# Substitutions in a minibinder against tRNA (pseudouridine(54)-N(1))-methyltransferase

The target is tRNA (pseudouridine(54)-N(1))-methyltransferase.

Target sequence: MRRFAIVASQAPASGTFSLNDLPGSGRMDLICRNIGSALLLSHGIRNDAEAIIHLLGGPGKPRRVRFRGIDMTGLRPDERSIAGRIRTVLEEPLPPVGIWKEISQGISHSGGDLDQTLAEWASDGVIAFHLDRNGPSLDSIHDIPPDVGFLVGDHRPLEAPDLEVAIHSLSLGENWLLGSACISIVHHWLDSQEGNPSPSP

Starting binder sequence: MSLQERLEAIARELAARYGPGTILVVHFQTLVEQRKSARVIMRQLEALAKRGTRRQRRAHRRALRKVRRAHRAAQ

The two are predicted to dock like this:
């Protein structure tokens, strides 16, 4: 399972945002592009990927929305459609931290923030990576297990001493990339490790 | 030898056996460099020993046995 933790410090945690102004809704447009890059192939949905978006912009408590590719029956690629799926989830009552409630097939939500996600990953034996241009090149690391996690977006510094999780920095190169591009590069890197070809355009 | 020195020795042994770029080695080195406790390291290795390929699971179990031995020897 390729796990993407998408952190959106300004994105709404309630269903009151407009589908007609996603950039003005705490950059919901970027979140939707990240979900698309995590889950969509040209003709299907990745069964080996999930995205957990962390909506921290309020109102109210932080909310996590999880898209799990293996459980989904469909996902349209346009940002407005994906944002509509998110808004439908946000209209439901927030579950307690660590309790995942499915709202539609393959789409669930829970309370909590990135710290909770990292704790859940550690418990599941998931190695976590932070994409950082100052880190080692991804070419320098091999034998990646099938269950791995990647942090994407606006997250707080990860060196808190009270975390029981090691997080590895990885560089994708010298350029500042959009989160969606980072996710696509990660998928290509992991596809190459498994010996499976990436889907052709 | 201190526990930290024992853990550093294990990291070198794992690097020699599996290669310095193998994620097992990189992950273990990171936990030791960040001064995570032996209990945290063992918990991480226990979780990893249940996941991945047969070769990966075996490698994590080997690392786990080494850490458990080092932890007992330092008490």
């Amino acid at each position: 399972m390729r796990r993407f933790a998408i952190v959106a410090s300004q994105a709404p945690a309630s269903g009151t945002f407009s589908l007609n102004d996603l950039p003005g809704s705490g950059r919901m447009d970027l979140i939707c592009r990240n979900i698309g890059s995590a889950l969509l192939l040209s003709h299907g949905i990745r069964n080996d990927a999930e995205a957990i978006i962390h909506l921290l912009g309020g109102p109210g408590k932080p909310r996590r929305v999880r898209f799990r590719g293996i459980d989904m029956t469909g996902l349209r690629p346009d940002e407005r459609s994906i944002a509509g799926r998110i808004r439908t989830v946000l209209e439901e009552p927030l579950p307690p931290v660590g309790i995942w409630k499915e709202i539609s097939q393959g789409i669930s939500h829970s309370g909590g923030d990135l710290d909770q996600t990292l704790a859940e990953w550690a418990s599941d034996g998931v190695i976590a990576f932070h994409l950082d241009r100052n880190g080692p090149s991804l070419d320098s690391i091999h034998d990646i297990p099938p269950d791995v996690g990647f942090l994407v977006g606006d997250h707080r510094p990860l060196e808190a001493p009270d975390l029981e999780v090691a997080i590895h920095s990885l560089s994708l190169g010298e350029n500042w990339l959009l989160g969606s591009a980072c996710i696509s590069i990660v998928h290509h890197w992991l596809d190459s490790q498994e010996g499976n070809p990436s889907p052709s355009p | 030898m201190s526990l930290q020195e024992r853990l550093e020795a294990i990291a070198r042994e794992l690097a020699a056996r599996y290669g310095p770029g193998t994620i097992l080695v990189v992950h273990f080195q990171t936990l030791v460099e960040q001064r995570k406790s032996a209990r945290v390291i063992m918990r991480q290795l226990e979780a990893l020993a249940k996941r991945g390929t047969r070769r990966q699971r075996r490698a994590h179990r080997r690392a786990l046995r080494k850490v458990r031995r080092a932890h007992r020897a330092a008490q």

Every structure and binding effect described here is computed, not measured.

## The surface around target Asp124 and Ile127

The first candidate has lysine in place of binder Arg51, a loop residue that hydrogen-bonds to the backbone of target Asp124. The predicted interaction is essentially unaffected, and the starting sequence remains the working design. Lysine keeps that bond and forms a salt bridge with target Asp147, but also approaches target Arg3, so attraction and repulsion may cancel.

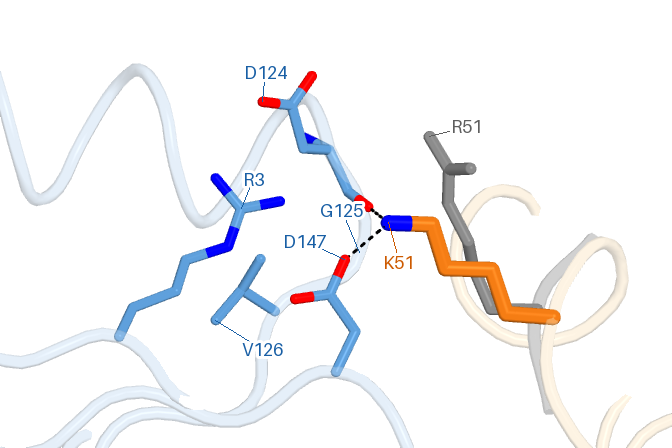
Lysine (orange) in place of Arg51 (gray), with target residues including Arg3, Asp124 and Asp147 in blue. Here and below, any dashes link polar atoms that lie close in one sampled model; the discussion ignores those that don't recur across predictions.

Next is methionine in place of Ile23, in the binder's second helix. The isoleucine rests against target Ile127, Phe129, Ile141, Ile144 and Pro145, and shares a backbone hydrogen bond with target His142. This variant is a keeper: predicted to bind far better, it becomes the working design. Methionine retains these contacts and also reaches target His168, suggesting that a long, flexible chain fits this largely hydrophobic patch more fully. Binder Thr22 gains a hydrogen bond to target His142, binder Leu48 trades target Gly125 for Pro145, and binder Gln56 loses some contact.

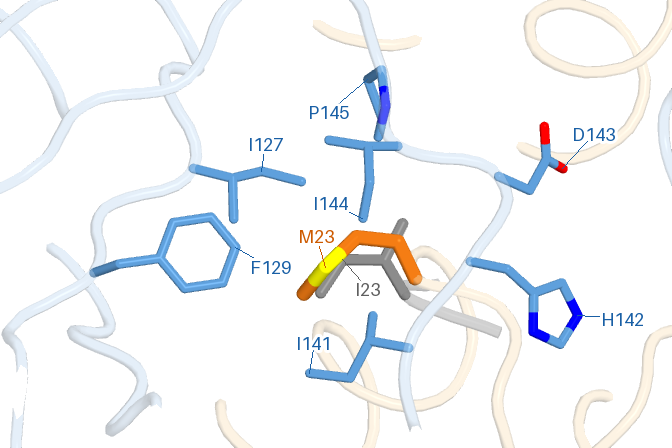
Methionine in place of Ile23, beside target Ile127, Phe129, Ile141, Ile144 and Pro145.

Histidine in place of Gln44 alters a third-helix residue that now hydrogen-bonds to the backbone of target Ala122. By prediction, the variant should bind about as well as the working design, and it is not retained. Histidine lies against target Gly125 and Val165 and bonds to the backbone of target Glu164. These gains may be offset by losing the Ala122 bond and the one between binder His27 and target His168.

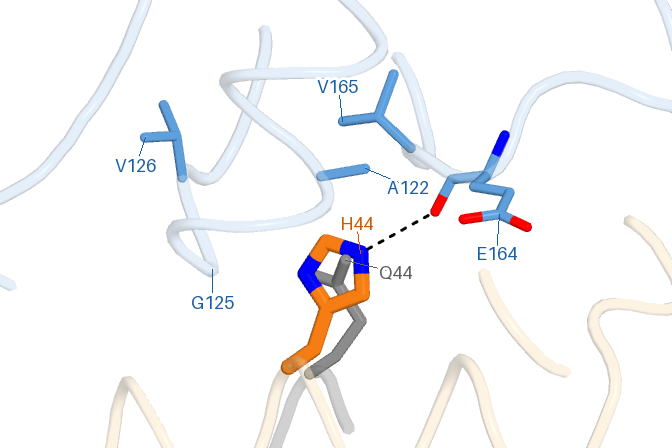
Histidine in place of Gln44, near target Ala122, Gly125, Glu164 and Val165.

Leucine in place of Met23 changes the binder side chain spanning the hydrophobic patch and target His168. Relative to the working design, the modelled variant probably binds far worse, so methionine stays. Leucine covers the patch but misses His168, and binder Gly21 and Thr22 lose hydrogen bonding to target His142. Its shorter, branched shape may seat the adjoining binder loop less well.

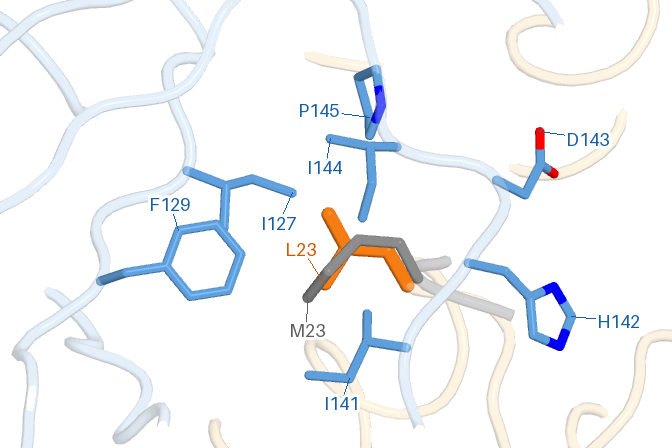
Leucine in place of Met23, with target Ile127, Phe129, Ile141 and His142.

## Flanking helices and loops

Phenylalanine in place of Gln34 replaces a second-helix residue that only grazes target Val165, Ala166 and Ile167. Taken alone, this substitution may well leave binding far weaker, according to the prediction, and it is discarded. The variant cannot be placed reliably on the target, so its contacts are unknown. One possibility is that a rigid aromatic ring is too bulky here.

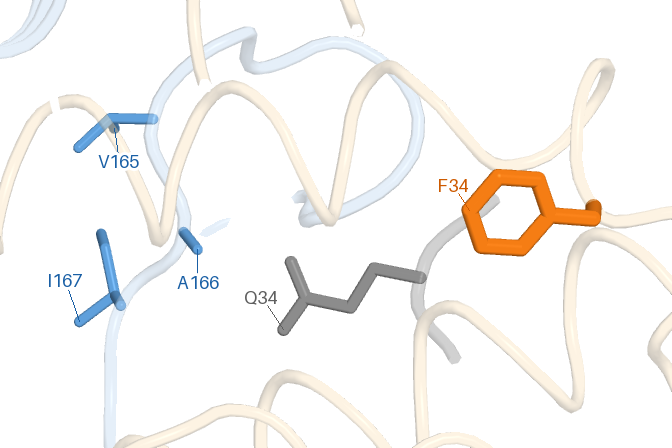
Phenylalanine in place of Gln34, overlaid on the working design's pose beside target Val165, Ala166 and Ile167.

Glutamate in place of Arg55 reverses a charge in the binder's fourth helix, at a position with no lasting target contact. Modelled in complex with the target, the variant is seemingly no different as a binder, and arginine stays. Glutamate finds no stable partner either, which likely explains the tolerance.

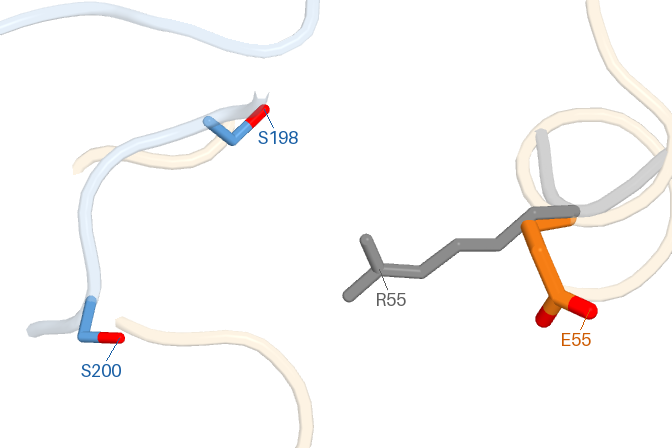
Glutamate in place of Arg55, with target Ser198 and Ser200.

Valine in place of Gly21 adds a side chain to a binder loop residue whose backbone hydrogen-bonds to target His142. The predicted interaction suffers, and glycine is retained. Valine touches His142 and preserves the backbone-to-backbone bond, but the additional bonding to that histidine disappears. Binder Thr22 also loses its hold on target His142 and Asp143, so the loop may need a conformation that glycine adopts more easily.

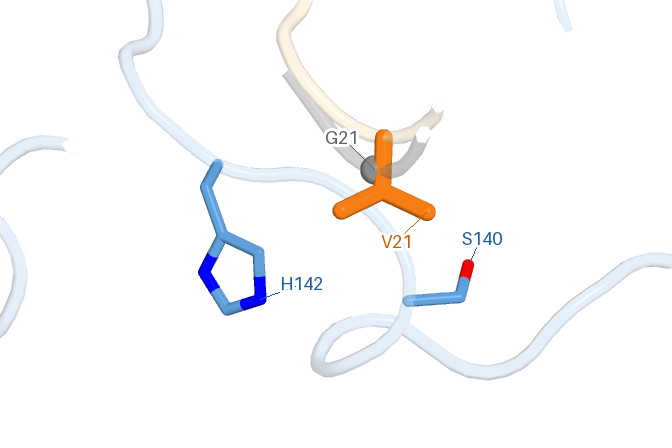
Valine in place of Gly21, near target Ser140 and His142.

The next candidate has arginine in place of Lys36, a binder loop residue that hydrogen-bonds to the backbones of target Ala160 and Leu163 and leans on target Glu164. The prediction is no gain, no loss, and lysine stays. Arginine keeps only the Leu163 bond, hinting that the other contacts contribute little.

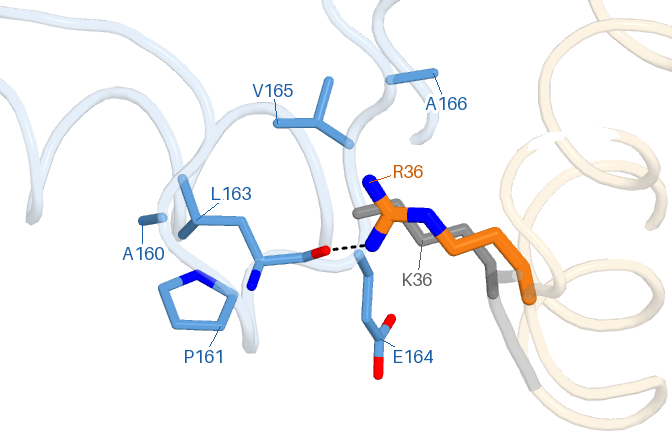
Arginine in place of Lys36, alongside target Ala160, Leu163 and Glu164.

Glutamate in place of Lys36 puts a negative charge where the binder donates those same hydrogen bonds. This variant is expected to bind about as well as the working design and is not adopted. Glutamate merely brushes target Glu164, while binder Met23 loses contact with target Ile141 and binder Leu31 with target Ala166. The contacts do not explain why these losses cost so little.

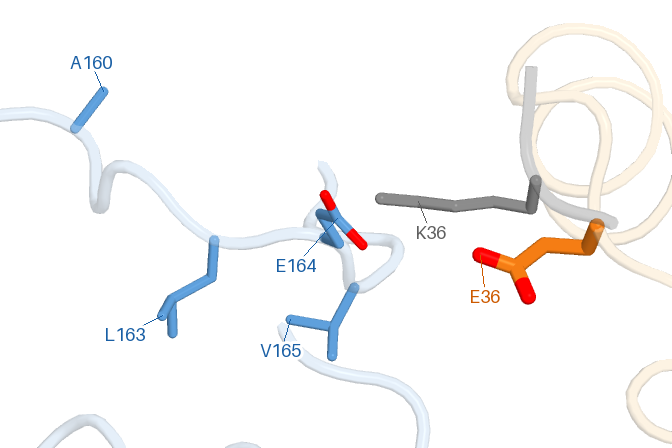
Glutamate in place of Lys36, near target Ala160, Leu163, Glu164 and Val165.

## Nonpolar contacts of the second and third helices

Phenylalanine in place of Met23 brings an aromatic ring to the binder position touching the hydrophobic patch and target His168. Relative to the working design, binding is computed to be far worse, and the candidate is dropped. The ring contacts the patch but not His168. Binder Thr22 loses its bond to target His142, although binder Val26 now meets target Ile141. Hydrophobic bulk apparently cannot replace methionine's shape and flexibility.

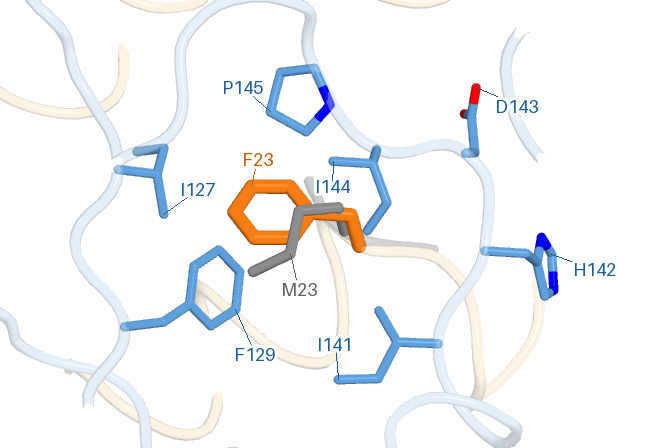
Phenylalanine in place of Met23, with target Ile127, Phe129, Ile141 and Ile144.

Glycine in place of Met23 removes the binder's side chain from that patch altogether. On its own, the modelled variant may well bind less tightly than the working design, so methionine again stays. Only the backbone bond to target His142 survives at this position, and the lost packing is the likely cost. The penalty is smaller than with leucine or phenylalanine, perhaps because the binder can resettle: its Val26 reaches target Ile141 and its Gln34 bonds to the backbone of target Ile167.

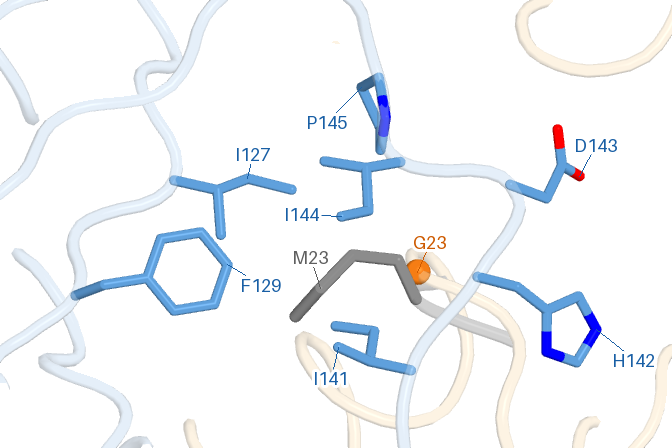
Glycine in place of Met23, facing target Ile127, Phe129, Ile141 and His142.

Serine in place of Leu31 puts a small polar group where the binder's second helix rests on target Ala166. Modelled with the target, this variant is seemingly a far weaker binder and is set aside. No dependable bound arrangement emerges from which to read new contacts. Leucine plausibly supplies nonpolar cover for Ala166 or supports the binder's own helix, both of which serine would do poorly.

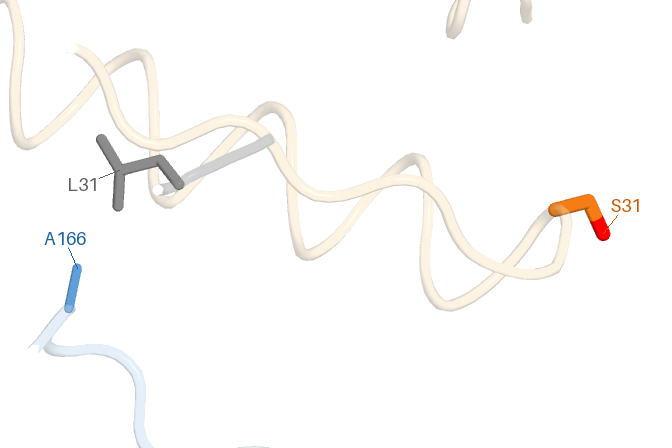
Serine in place of Leu31, superimposed on the working design's pose next to target Ala166.

Valine in place of Leu48 shortens a third-helix side chain that contacts target Ile127 and Pro145. The predicted interaction benefits, and this candidate, carrying both Met23 and Val48, becomes the working design. Valine keeps those contacts and adds target Gly125. Binder Gln44 now touches target Glu164, and binder Gln56 regains a bond to the backbone of target Asp143. The smaller side chain may let the helix settle more snugly, outweighing the hydrogen bonds lost from binder His27 to target His168 and from binder Arg51 to target Asp124.

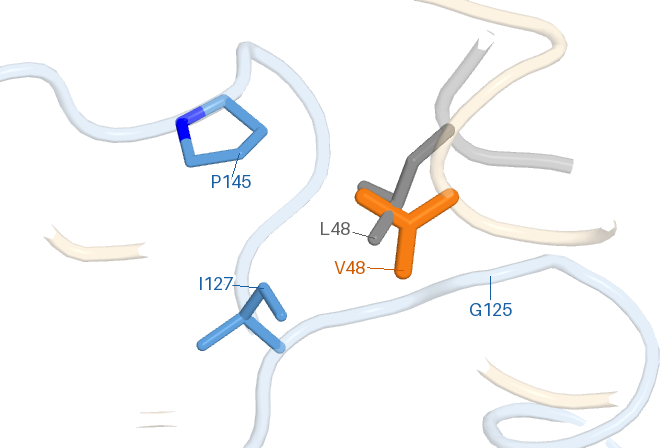
Valine in place of Leu48, beside target Gly125, Ile127 and Pro145.

## Polar positions and the edge at target Asp143

Alanine in place of Glu46 removes a charge from the binder's third helix, at a site with no persistent target contact. The computed result is neither gain nor loss, and glutamate stays. Alanine does not engage the target either and is generally comfortable in helices, so the interface is probably undisturbed.

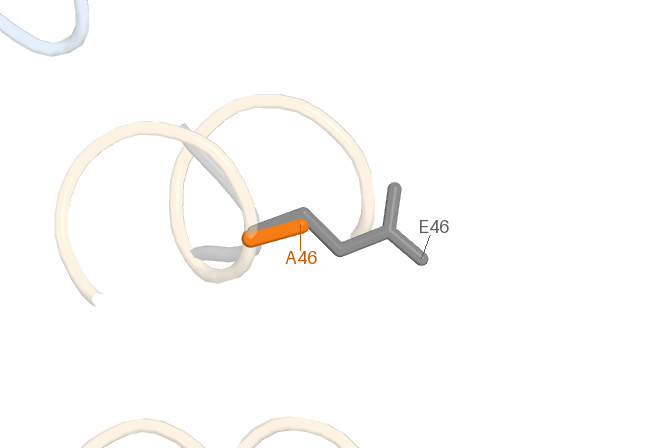
Alanine in place of Glu46, with no target residue near enough to be shown.

Methionine in place of Gln56 changes a fourth-helix residue that hydrogen-bonds to the side chain of target Asp143 and the backbones of target Asp143 and Ile144. The modelled variant should bind about as tightly as the working design and is not carried forward. Methionine lies against target Asp143 and Pro145, and binder Arg51 recovers its bond to target Asp124. These contacts may compensate for glutamine's hydrogen bonds.

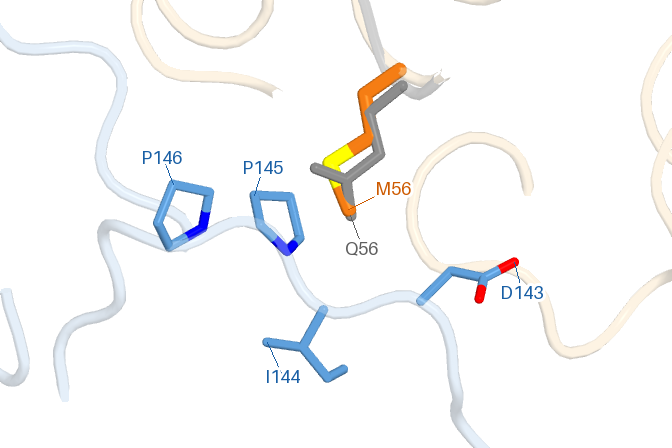
Methionine in place of Gln56, with target Asp143, Ile144, Pro145 and Pro146.

Glutamine in place of Thr22 lengthens a binder loop residue that hydrogen-bonds to target His142 and touches target Asp143. Relative to the working design, predicted binding is probably the same, so threonine remains. Glutamine moves the hydrogen bond to Asp143, apparently an even exchange, and binder Gln34 picks up contact with target Ala160.

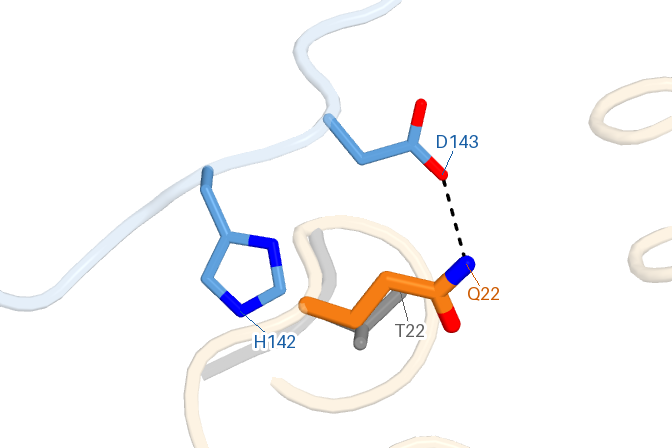
Glutamine in place of Thr22, next to target His142 and Asp143.

## The interface as a whole

The best design has methionine in place of Ile23 and valine in place of Leu48. It is predicted to bind far better than the starting design, and its interface is modelled with confidence.

Final binder sequence: MSLQERLEAIARELAARYGPGTMLVVHFQTLVEQRKSARVIMRQLEAVAKRGTRRQRRAHRRALRKVRRAHRAAQ

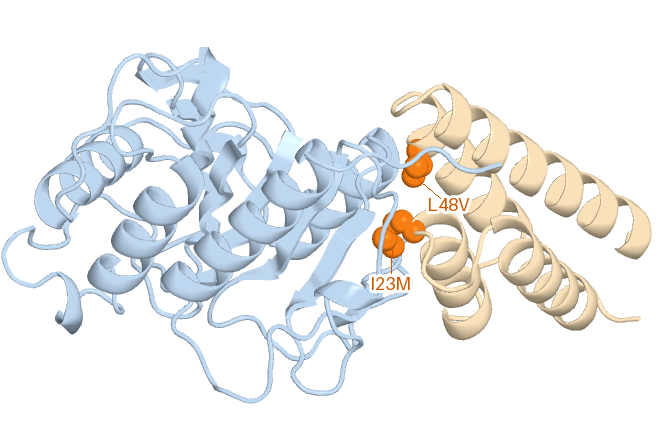
The final complex, with the target in pale blue, the binder in pale orange and the substituted Met23 and Val48 side chains as orange spheres.

The predictions favor a binder with closely fitted nonpolar side chains. Binder position 23 does best with flexible, unbranched methionine, the only residue tried there that reaches target His168 as well as the patch of target Ile127, Phe129, Ile141, Ile144 and Pro145. At binder position 48, compact valine is preferred to leucine against target Gly125, Ile127 and Pro145. The predictions also favor keeping binder Gly21 for backbone bonding to target His142, and binder Leu31 against target Ala166.

They argue against isoleucine, leucine, phenylalanine or glycine at binder position 23, valine at 21, serine at 31 and phenylalanine at 34. Binder positions 22, 36, 44, 46, 51, 55 and 56 tolerate the substitutions tried, including charge reversals at 36 and 55, but none of these improves predicted binding.